Designing a nanobody against a Knr4/Smi1-like protein

The target is a Knr4/Smi1-like domain-containing protein from the fungal family Aspergillaceae, possibly a single domain of it. Its site consists mainly of an acidic helix and a neighbouring loop.

Target sequence: MSYIPPGWSEERLRTATVDDLRQVPEECLHDIDDEILENVEARKVVCQAQHNEHYRLERERRGLPPAPPKPLFEEPVDAVVQVVERAGFDDFGFIIFRAEYSDEERWDTWQEQFLKRLDDSLAQASGGKRIEEKLLTPIFDDSDLHGATLEQIQEAFETYNENEGVPPGLYVGWCVVVDKAAMESLLNPVEGEEPWVIAMDLSFDHTSEVPEGEYPGYIRVAVDSVIPEFYPFVTIMTPPELWASANPIWKSAY

Starting nanobody: QVQLQESGGGLVQAGGSLRLSCAASGRTLRLNSMGWFRQAPGKEREFVAAVDLFSGKTYNADSVKGRFTISRDNAKNTVSLQMNSLKPEDTAVYYCAATRLSPRNLRGLGYWGQGTQVTVSS

The two are predicted to dock like this:
């Protein structure tokens, strides 16, 4: 007879996922009958638990000191890592459009600070170091885009995508835009306000006037949130949902 | 890491032409721009020309506009500098550079080749 966790039904156990098994005390997992589990990955966890217990008992029988068991669960990783690894992306990130060209030294300073923040925010994410080498944030640097409207940037993106194509993992539904105000938010920060960039919705009709209070086709996103938070959630939430969760700078879906 | 290999330097008479080439190898996916800098003896290294690898936009220093043309290969890992109407003041060591940053004002943050000598005689 299989061990059934307190409060669980046989059906809950039969259909349990790996995440459901995380709720079970680890020392109880080896008492579950792996054949009852329909989920292949959950069955592998229980089988490993059974093997770990057999190994522990065999070492004890032989008079050997205890050895650490093989881990049953991977440590949870942040959403950006899950999205990139599950999709198998070789590269991930956003295309960045430069819209401010009046001062090259200020741009270089901004770019250095911005790239450092992207790298740091990814490195601080749980599991982020596993995908650091895949982060790709190419900057479209064309001085003809100085002061460009979002409509003009959309045209430049569409032309680029038609001619060159965008690698998997760089979204075609969103790009980052850096105008003068975005640069100043990082270079001359106001106390209590996050530095930000513009996330532009490439599916939006930027030729239309937008009524006040309605989704305008772009979101100001905190620099430190672009990669670990915004990147994974653009595939999960609709653009109006993302916009509605900003205050007024988007930091997190939660 | 990225390795850069220049070729094409040499001695030429004033009014002549040279074509420099630079091949990048290694981890080139993070590169945003490639270009050329030059350094004459006793002077600071100065920007010559660059290309944004993503947009294809090219940039030239004022001193070489109309005379020098930077281009990139179909493979995007190689850039060339066509130098026409050469003057004695173009004499310098020419360095290939590649970077994650702006093509026009980068030093110390990118990758550099070993340099190739260009000498323009009167």
């Amino acid at each position: 007879m299989s061990y059934i966790p307190p409060g669980w039904s046989e059906e809950r156990l039969r259909t349990a996922t790996v995440d459901d098994l995380r709720q079970v005390p680890e020392e109880c997992l080896h008492d579950i009958d792996d054949e009852i589990l329909e989920n292949v990955e959950a069955r592998k966890v229980v089988c490993q638990a059974q093997h770990n217990e057999h190994y522990r008992l065999e070492r004890e029988r032989r008079g050997l000191p205890p050895a650490p068991p093989k881990p049953l669960f991977e440590e949870p990783v942040d959403a950006v890592v899950q999205v990139v690894e599950r999709a198998g992306f070789d590269d991930f990130g956003f295309i960045i459009f430069r819209a401010e060209y009046s001062d090259e030294e200020r741009w270089d300073t901004w770019q250095e600070q911005f790239l450092k923040r992207l790298d740091d925010s990814l490195a601080q994410a749980s599991g982020g170091k596993r995908i650091e080498e895949k982060l790709l944030t190419p900057i479209f640097d064309d001085s003809d885009l100085h002061g460009a409207t979002l409509e003009q940037i959309q045209e430049a993106f569409e032309t680029y995508n038609e001619n060159e194509g965008v690698p998997p993992g760089l979204y075609v539904g969103w790009c980052v835009v850096v105008d003068k105000a975005a640069m100043e938010s990082l270079l001359n920060p106001v106390e209590g306000e996050e530095p930000w960039v513009i996330a532009m919705d490439l599916s939006f009709d930027h030729t239309s006037e937008v009524p006040e209070g309605e989704y305008p086709g772009y979101i100001r996103v905190a620099v430190d949130s672009v990669i670990p938070e915004f990147y994974p959630f653009v595939t999960i939430m609709t653009p109006p949902e993302l916009w509605a969760s900003a205050n007024p700078i988007w930091k997190s879906a939660y | 890491q990225v390795q850069l290999q220049e070729s094409g330097g040499g001695l030429v008479q004033a009014g002549g032409s040279l074509r420099l080439s630079c091949a990048a190898s290694g981890r080139t996916l993070r590169l945003n721009s490639m270009g050329w800098f030059r350094q004459a003896p006793g002077k600071e290294r100065e920007f010559v020309a660059a290309v944004d690898l993503f947009s294809g936009k090219t940039y030239n220093a004022d001193s070489v506009k109309g005379r020098f043309t930077i281009s990139r290969d179909n493979a995007k890992n190689t850039v060339s500098l066509q130098m026409n109407s050469l003057k004695p003041e173009d004499t310098a060591v020419y360095y290939c550079a590649a970077t994650r940053l702006s093509p026009r004002n980068l030093r110390g943050l990118g990758y550099w080749g070993q340099g190739t000598q260009v000498t323009v005689s009167s």

All structures and binding effects here are computed, not measured. Numbering runs sequentially along each chain, without an antibody scheme. Swaps are always in the binder, and each trial modifies and is compared with the incumbent, the best design so far.

1. The swap is N to R at position 105, in CDR3, where the asparagine hydrogen-bonds to and rests against target D108. With it, predicted binding goes down sharply. No reliable pose emerges, so contacts cannot explain why a positive charge fares poorly beside an acidic helix.

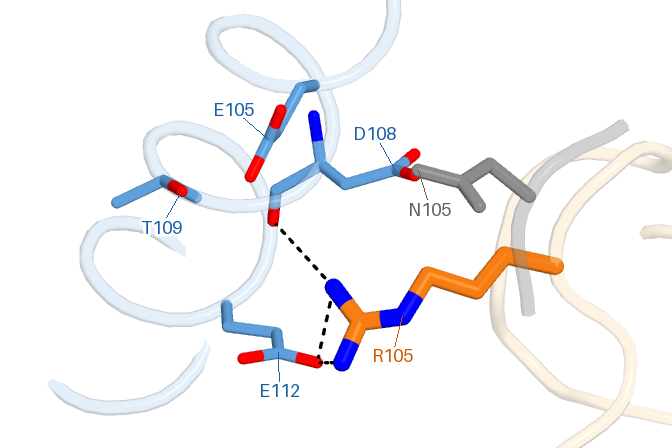
N to R at position 105 near target E105, D108, T109 and E112, with the old side chain gray, the new one orange and the target's residues blue. Throughout, dashed lines are the polar contacts of just the one model drawn; a bond that most other predictions lack is treated as absent in the text.

2. N to I at position 32, in CDR1, replaces a residue that touches target I139 and hydrogen-bonds to its backbone. The variant's predicted affinity decreases greatly. Its placement is uncertain, but isoleucine's side chain cannot hydrogen-bond, which may leave the target backbone unsatisfied.

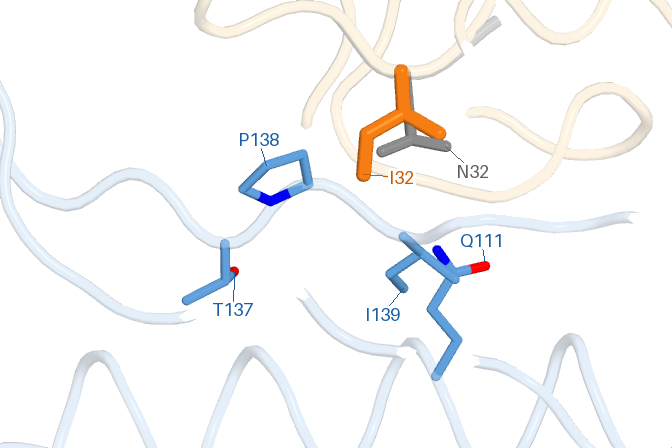
N to I at position 32, beside target T137, P138 and I139.

3. N to H at position 105 again replaces the partner of target D108. In the model, this swap seems to hurt binding badly. No dependable pose results; perhaps the rigid ring cannot reproduce the amide's geometry.

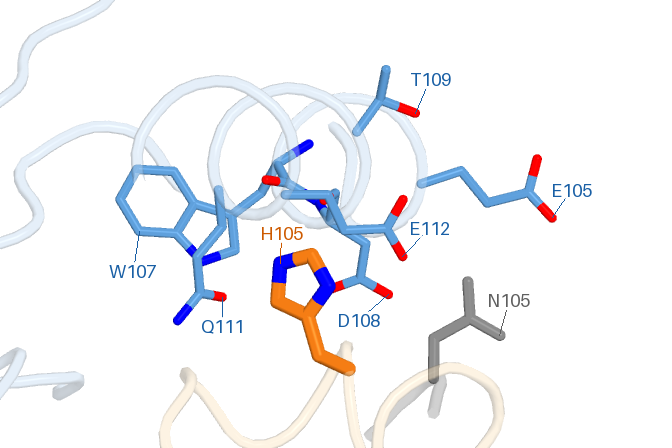
N to H at position 105, overlaid on the incumbent's pose near target D108, T109 and E112.

4. This trial combines R to S at position 30, F to I at 54 and R to N at 100. Binder R30 bonds to the backbone of target E132 and L135, and binder F54 lies against target I95, P138, F140 and Y160. Binder R100 contacts target Q111 and L115 and forms a salt bridge with D119. The variant is predicted to bind far worse and has no convincing pose. Losing reach, charge and an aromatic ring could all contribute.

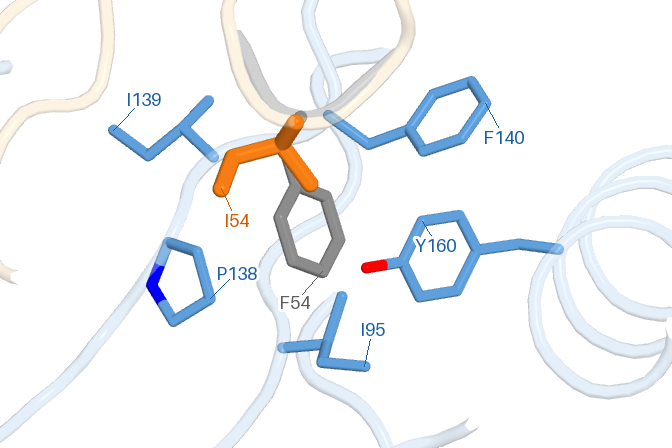
F to I at position 54, overlaid on the incumbent's pose among target I95, P138, F140 and Y160.

5. The swaps are L to H at position 29, S to R at 55 and N to H at 105. Binder L29 grazes target D91 and L136, binder S55 touches target F140 and bonds to the D141 backbone, and binder N105 pairs with target D108. If all are applied, computed binding falls steeply. The pose is unresolved. Histidine at 105 is already costly alone, so the other swaps cannot be judged.

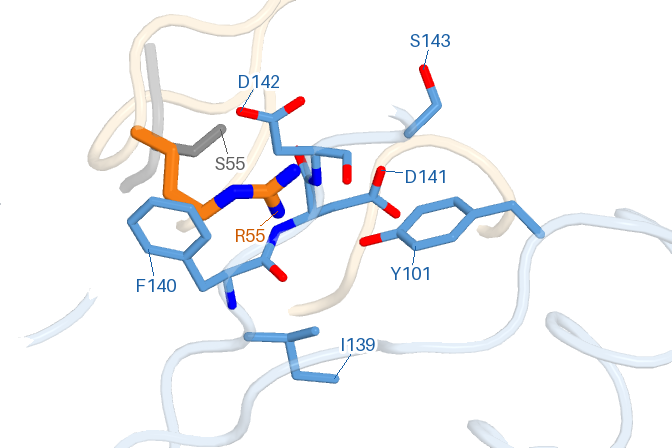
S to R at position 55, overlaid on the incumbent's pose near target F140, D141 and D142.

6. D to N at position 52 and K to S at 57, both in CDR2, accompany N to R at 105. Binder D52 bonds to the backbone of target D141 but sits near its like charge. Binder K57 touches target D142 and forms a salt bridge with D144, while binder N105 meets target D108. Predicted affinity increases, and this variant becomes the incumbent.

Binder N52 now bonds to the target's I139 backbone and binder S57 to its D141 backbone. Binder R105 forms salt bridges with target E105 and D108, and binder N32 and R100 gain bonds to target T137. Relieving repulsion at 52 plausibly helps, though no trial isolates it. Given trial 1, the arginine's effect appears to depend on the CDR2 changes.

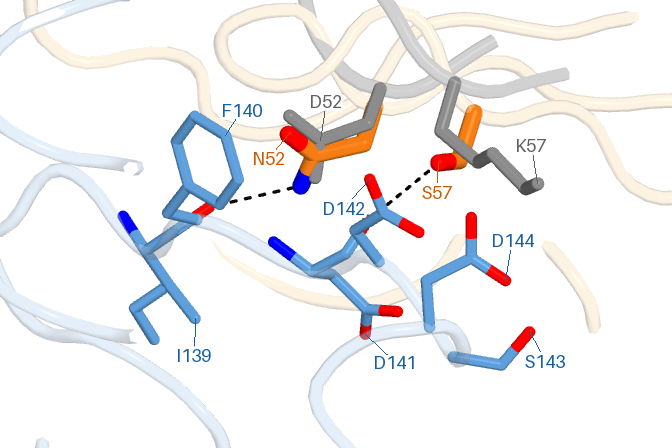
D to N at position 52 and K to S at 57, along target I139 to D144.

7. L to Y at position 29 joins N to R at 32 and S to I at 57. Binder L29 rests on target L136, binder N32 bonds to the backbone of target T137 and I139, and binder S57 to that of target D141. Computationally, the combination seems very harmful to binding. No trustworthy pose remains. Larger side chains may disrupt the close fit against the loop, but the blame cannot be divided.

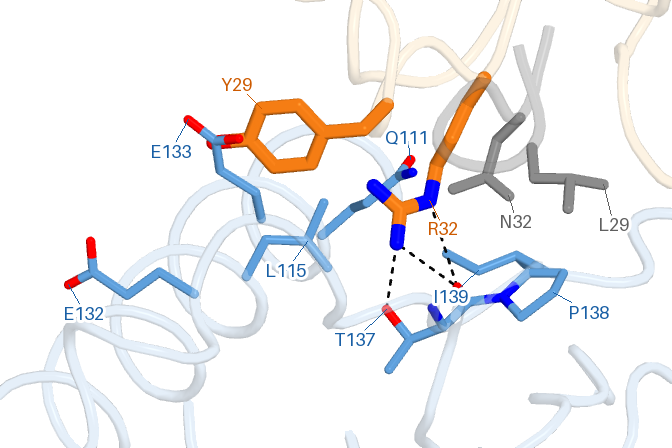
N to R at position 32 and L to Y at 29, near target E132, E133 and T137 to I139.

8. L to M at position 29 changes the residue resting on target L136. The variant is expected to bind worse. Methionine only brushes target D91 and L136, while binder N32 and R100 lose their bonds to target T137, and binder R105 its salt bridge with target E105. Branched leucine may seat CDR1 better than a flexible chain does.

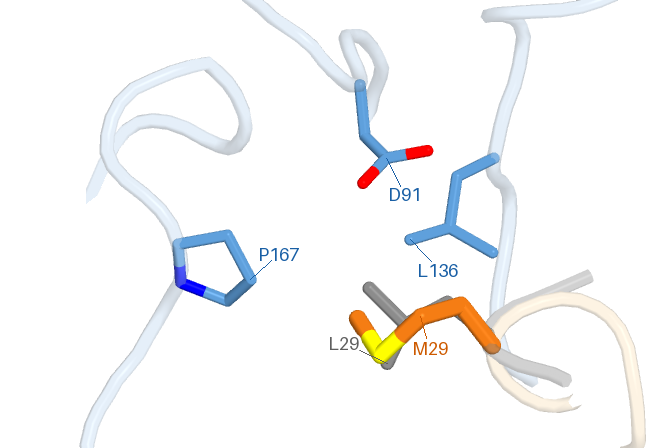
L to M at position 29, near target D91, L136 and P167.

9. N replaces L at position 109, a CDR3 residue with no persistent target contact in the incumbent. With this swap, modelled binding goes up, and the variant becomes the incumbent. Asparagine makes no lasting contact either. Binder R30 gains a bond to the target's E132 backbone and binder S102 settles against target D108, while binder L101 leaves target Q111. The benefit may be indirect, through CDR3's shape.

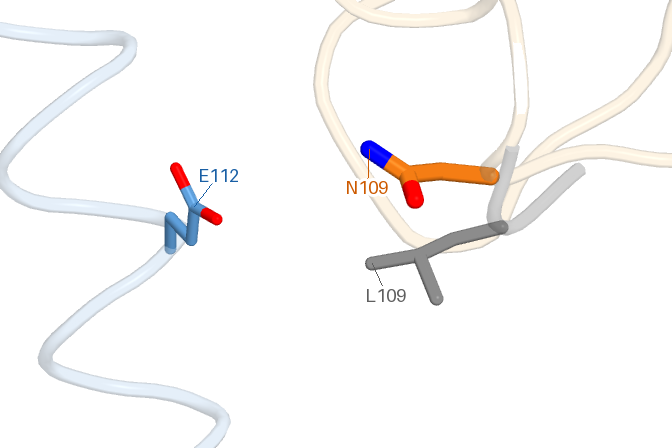
L to N at position 109, with target E112.

10. The swaps are R to K at position 30, L to V at 31 and L to F at 101. Binder R30 bonds to the backbone of target E132 and L135, binder L31 has no regular contact, and binder L101 lies on target E112. Computed affinity increases, making this the incumbent.

Binder K30 bonds to the backbone of target E133 and L135 and leans on L136, while binder V31 stays uninvolved. Binder F101 covers target E112 and L115 and bonds through its backbone to Q111. Binder Q1 also gains a bond to target E133. Closer packing may help, but this trial singles out no swap.

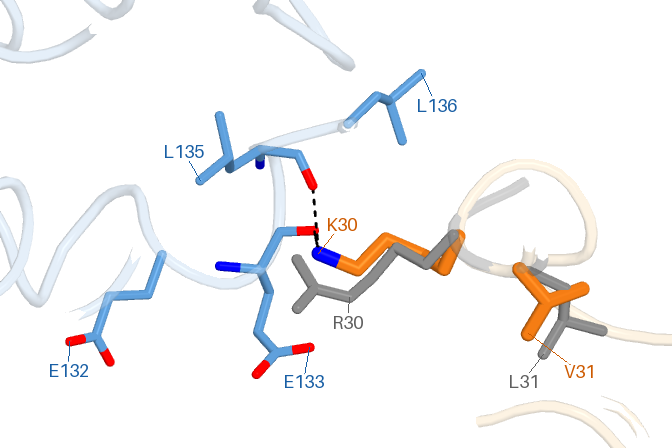
R to K at position 30 and L to V at 31, beside target E132, E133, L135 and L136.

11. F to L at position 101 reverts the residue contacting target Q111, E112 and L115. In the prediction, this seems not to matter for binding, and the incumbent stays. Leucine keeps only the E112 contact. The ring therefore looks dispensable, suggesting that trial 10 owes its gain mainly to position 30, 31 or both.

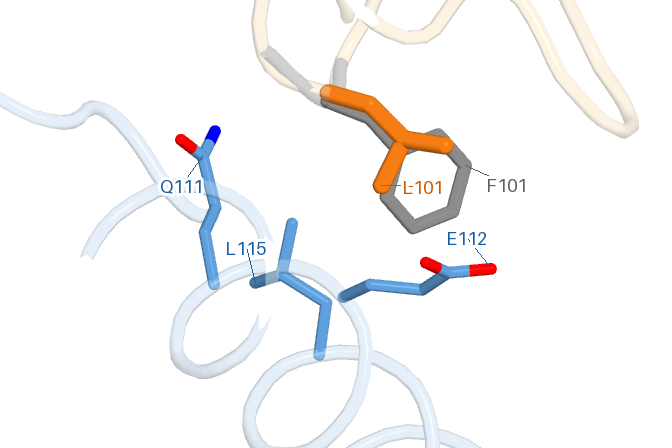
F to L at position 101, near target Q111, E112 and L115.

12. N to G at position 32 removes the side chain lying against target P138 and I139, at a residue bonded to the T137 and I139 backbone. The variant is predicted to bind much worse. Glycine holds no lasting contact, and binder Q1, K30 and R100 lose contacts with target E133, L136 and Q111, respectively. The asparagine seems to steady the wider interface.

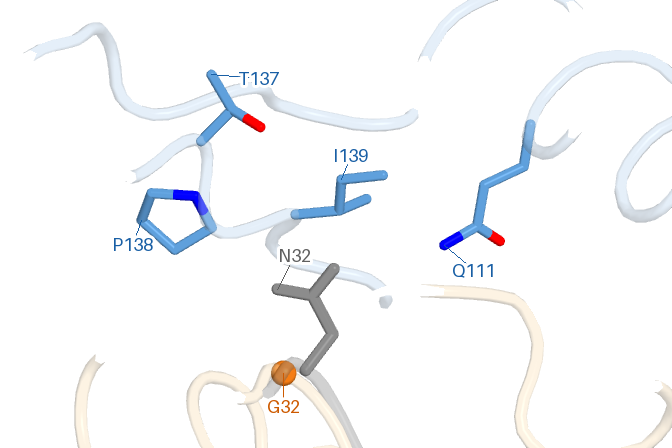
N to G at position 32, beside target T137, P138 and I139.

13. This trial applies N to D at position 32, F to Y at 101 and S to A at 102. Binder N32 holds target T137 to I139, binder F101 contacts target Q111, E112 and L115, and binder S102 hydrogen-bonds to target D108. With these swaps, expected binding drops heavily.

Binder D32 keeps the bond to target I139 but not T137. Binder Y101 still packs but loses its backbone bond to target Q111, which binder A102 now makes while giving up target D108. Binder R105 loses a salt bridge with target E112. Added negative charge and a missing serine hydroxyl are both plausible causes on this acidic surface.

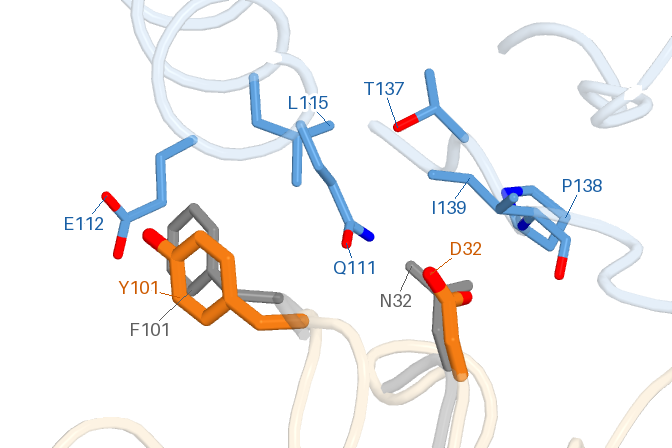
N to D at position 32 and F to Y at 101, near target Q111, E112, L115 and T137 to I139.

14. Y to W at position 59 alters a CDR2 residue that only skims target D141. Predicted affinity is maintained, and the incumbent is kept. Tryptophan lies more fully against D141, but extra aromatic contact with an aspartate apparently adds little.

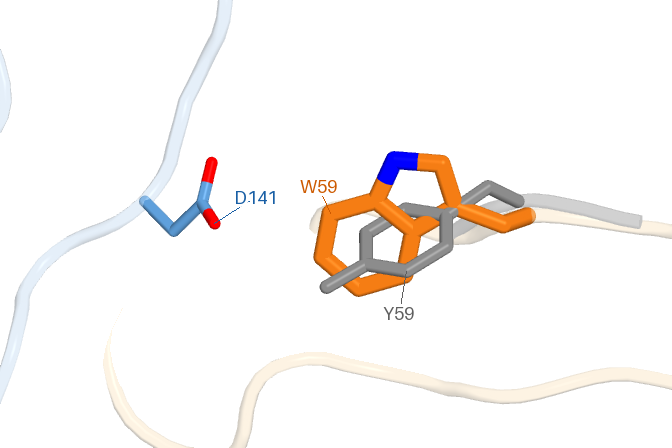
Y to W at position 59, with target D141.

15. The swaps are N to Q at position 32, F to L at 54 and S to Q at 55. Binder N32 holds target T137 to I139, and binder F54 sits against target P138, F140 and Y160. Binder S55 touches target F140 and D142 and bonds to the D141 backbone. The modelled variant seems to bind far more weakly.

Binder L54 keeps its position's contacts and adds target I139, and binder Q55 retains the backbone bond. Binder Q32, however, loses target T137 and P138, and binder R100 also releases T137. Glutamine may be too long at 32, though the other swaps could contribute.

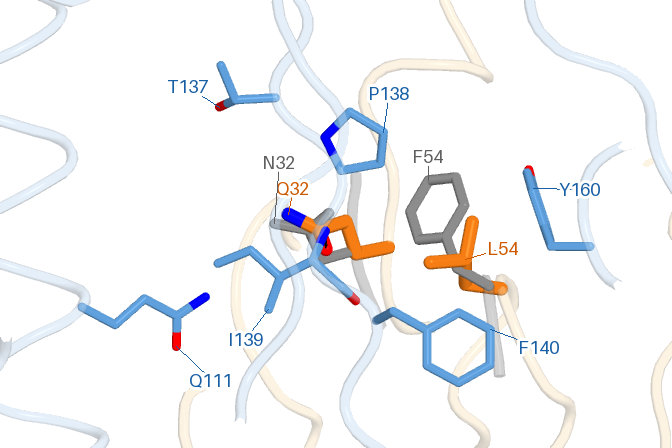
F to L at position 54 and N to Q at 32, near target T137 to F140 and Y160.

The best design overall comes from trial 10 and carries the swaps of trials 6, 9 and 10. It is predicted to bind far better than the start, with a confidently modelled interface.

Final nanobody: QVQLQESGGGLVQAGGSLRLSCAASGRTLKVNSMGWFRQAPGKEREFVAAVNLFSGSTYNADSVKGRFTISRDNAKNTVSLQMNSLKPEDTAVYYCAATRFSPRRLRGNGYWGQGTQVTVSS

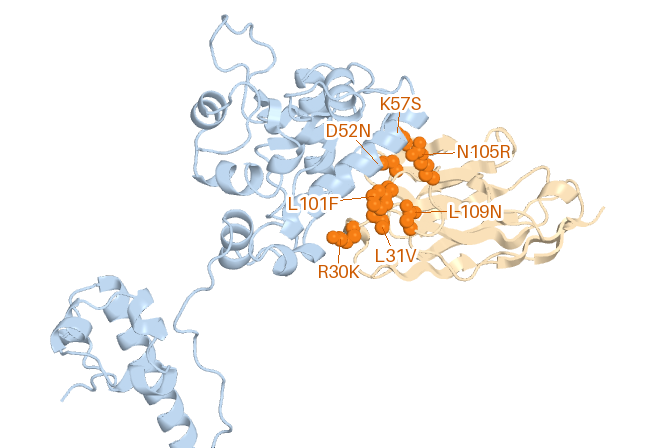
The final complex, with the target pale blue, the binder pale orange and side chains differing from the start as orange spheres.

The predictions favor a binder that hydrogen-bonds along the target's loop backbone from E133 to D141. Binder N32 has the clearest support, since every variant replacing it does much worse, including single swaps to isoleucine and glycine. Around it, they favor leucine at binder position 29 against target L136, and lysine at 30 together with valine at 31. Small neutral polar residues at binder positions 52, 55 and 57 suit the loop, with binder F54 against target P138, F140 and Y160, although these are tested only in combinations.

On the helix, the favored design sets binder R100, R104 and R105 against the target's acidic residues, with R105 succeeding only alongside the CDR2 changes. Binder S102 offers a hydroxyl to target D108, position 101 accepts leucine or phenylalanine, and 109 prefers asparagine to leucine. The predictions argue against resizing binder position 32, methionine at 29, histidine at 105 and, more tentatively, acidic side chains facing the loop.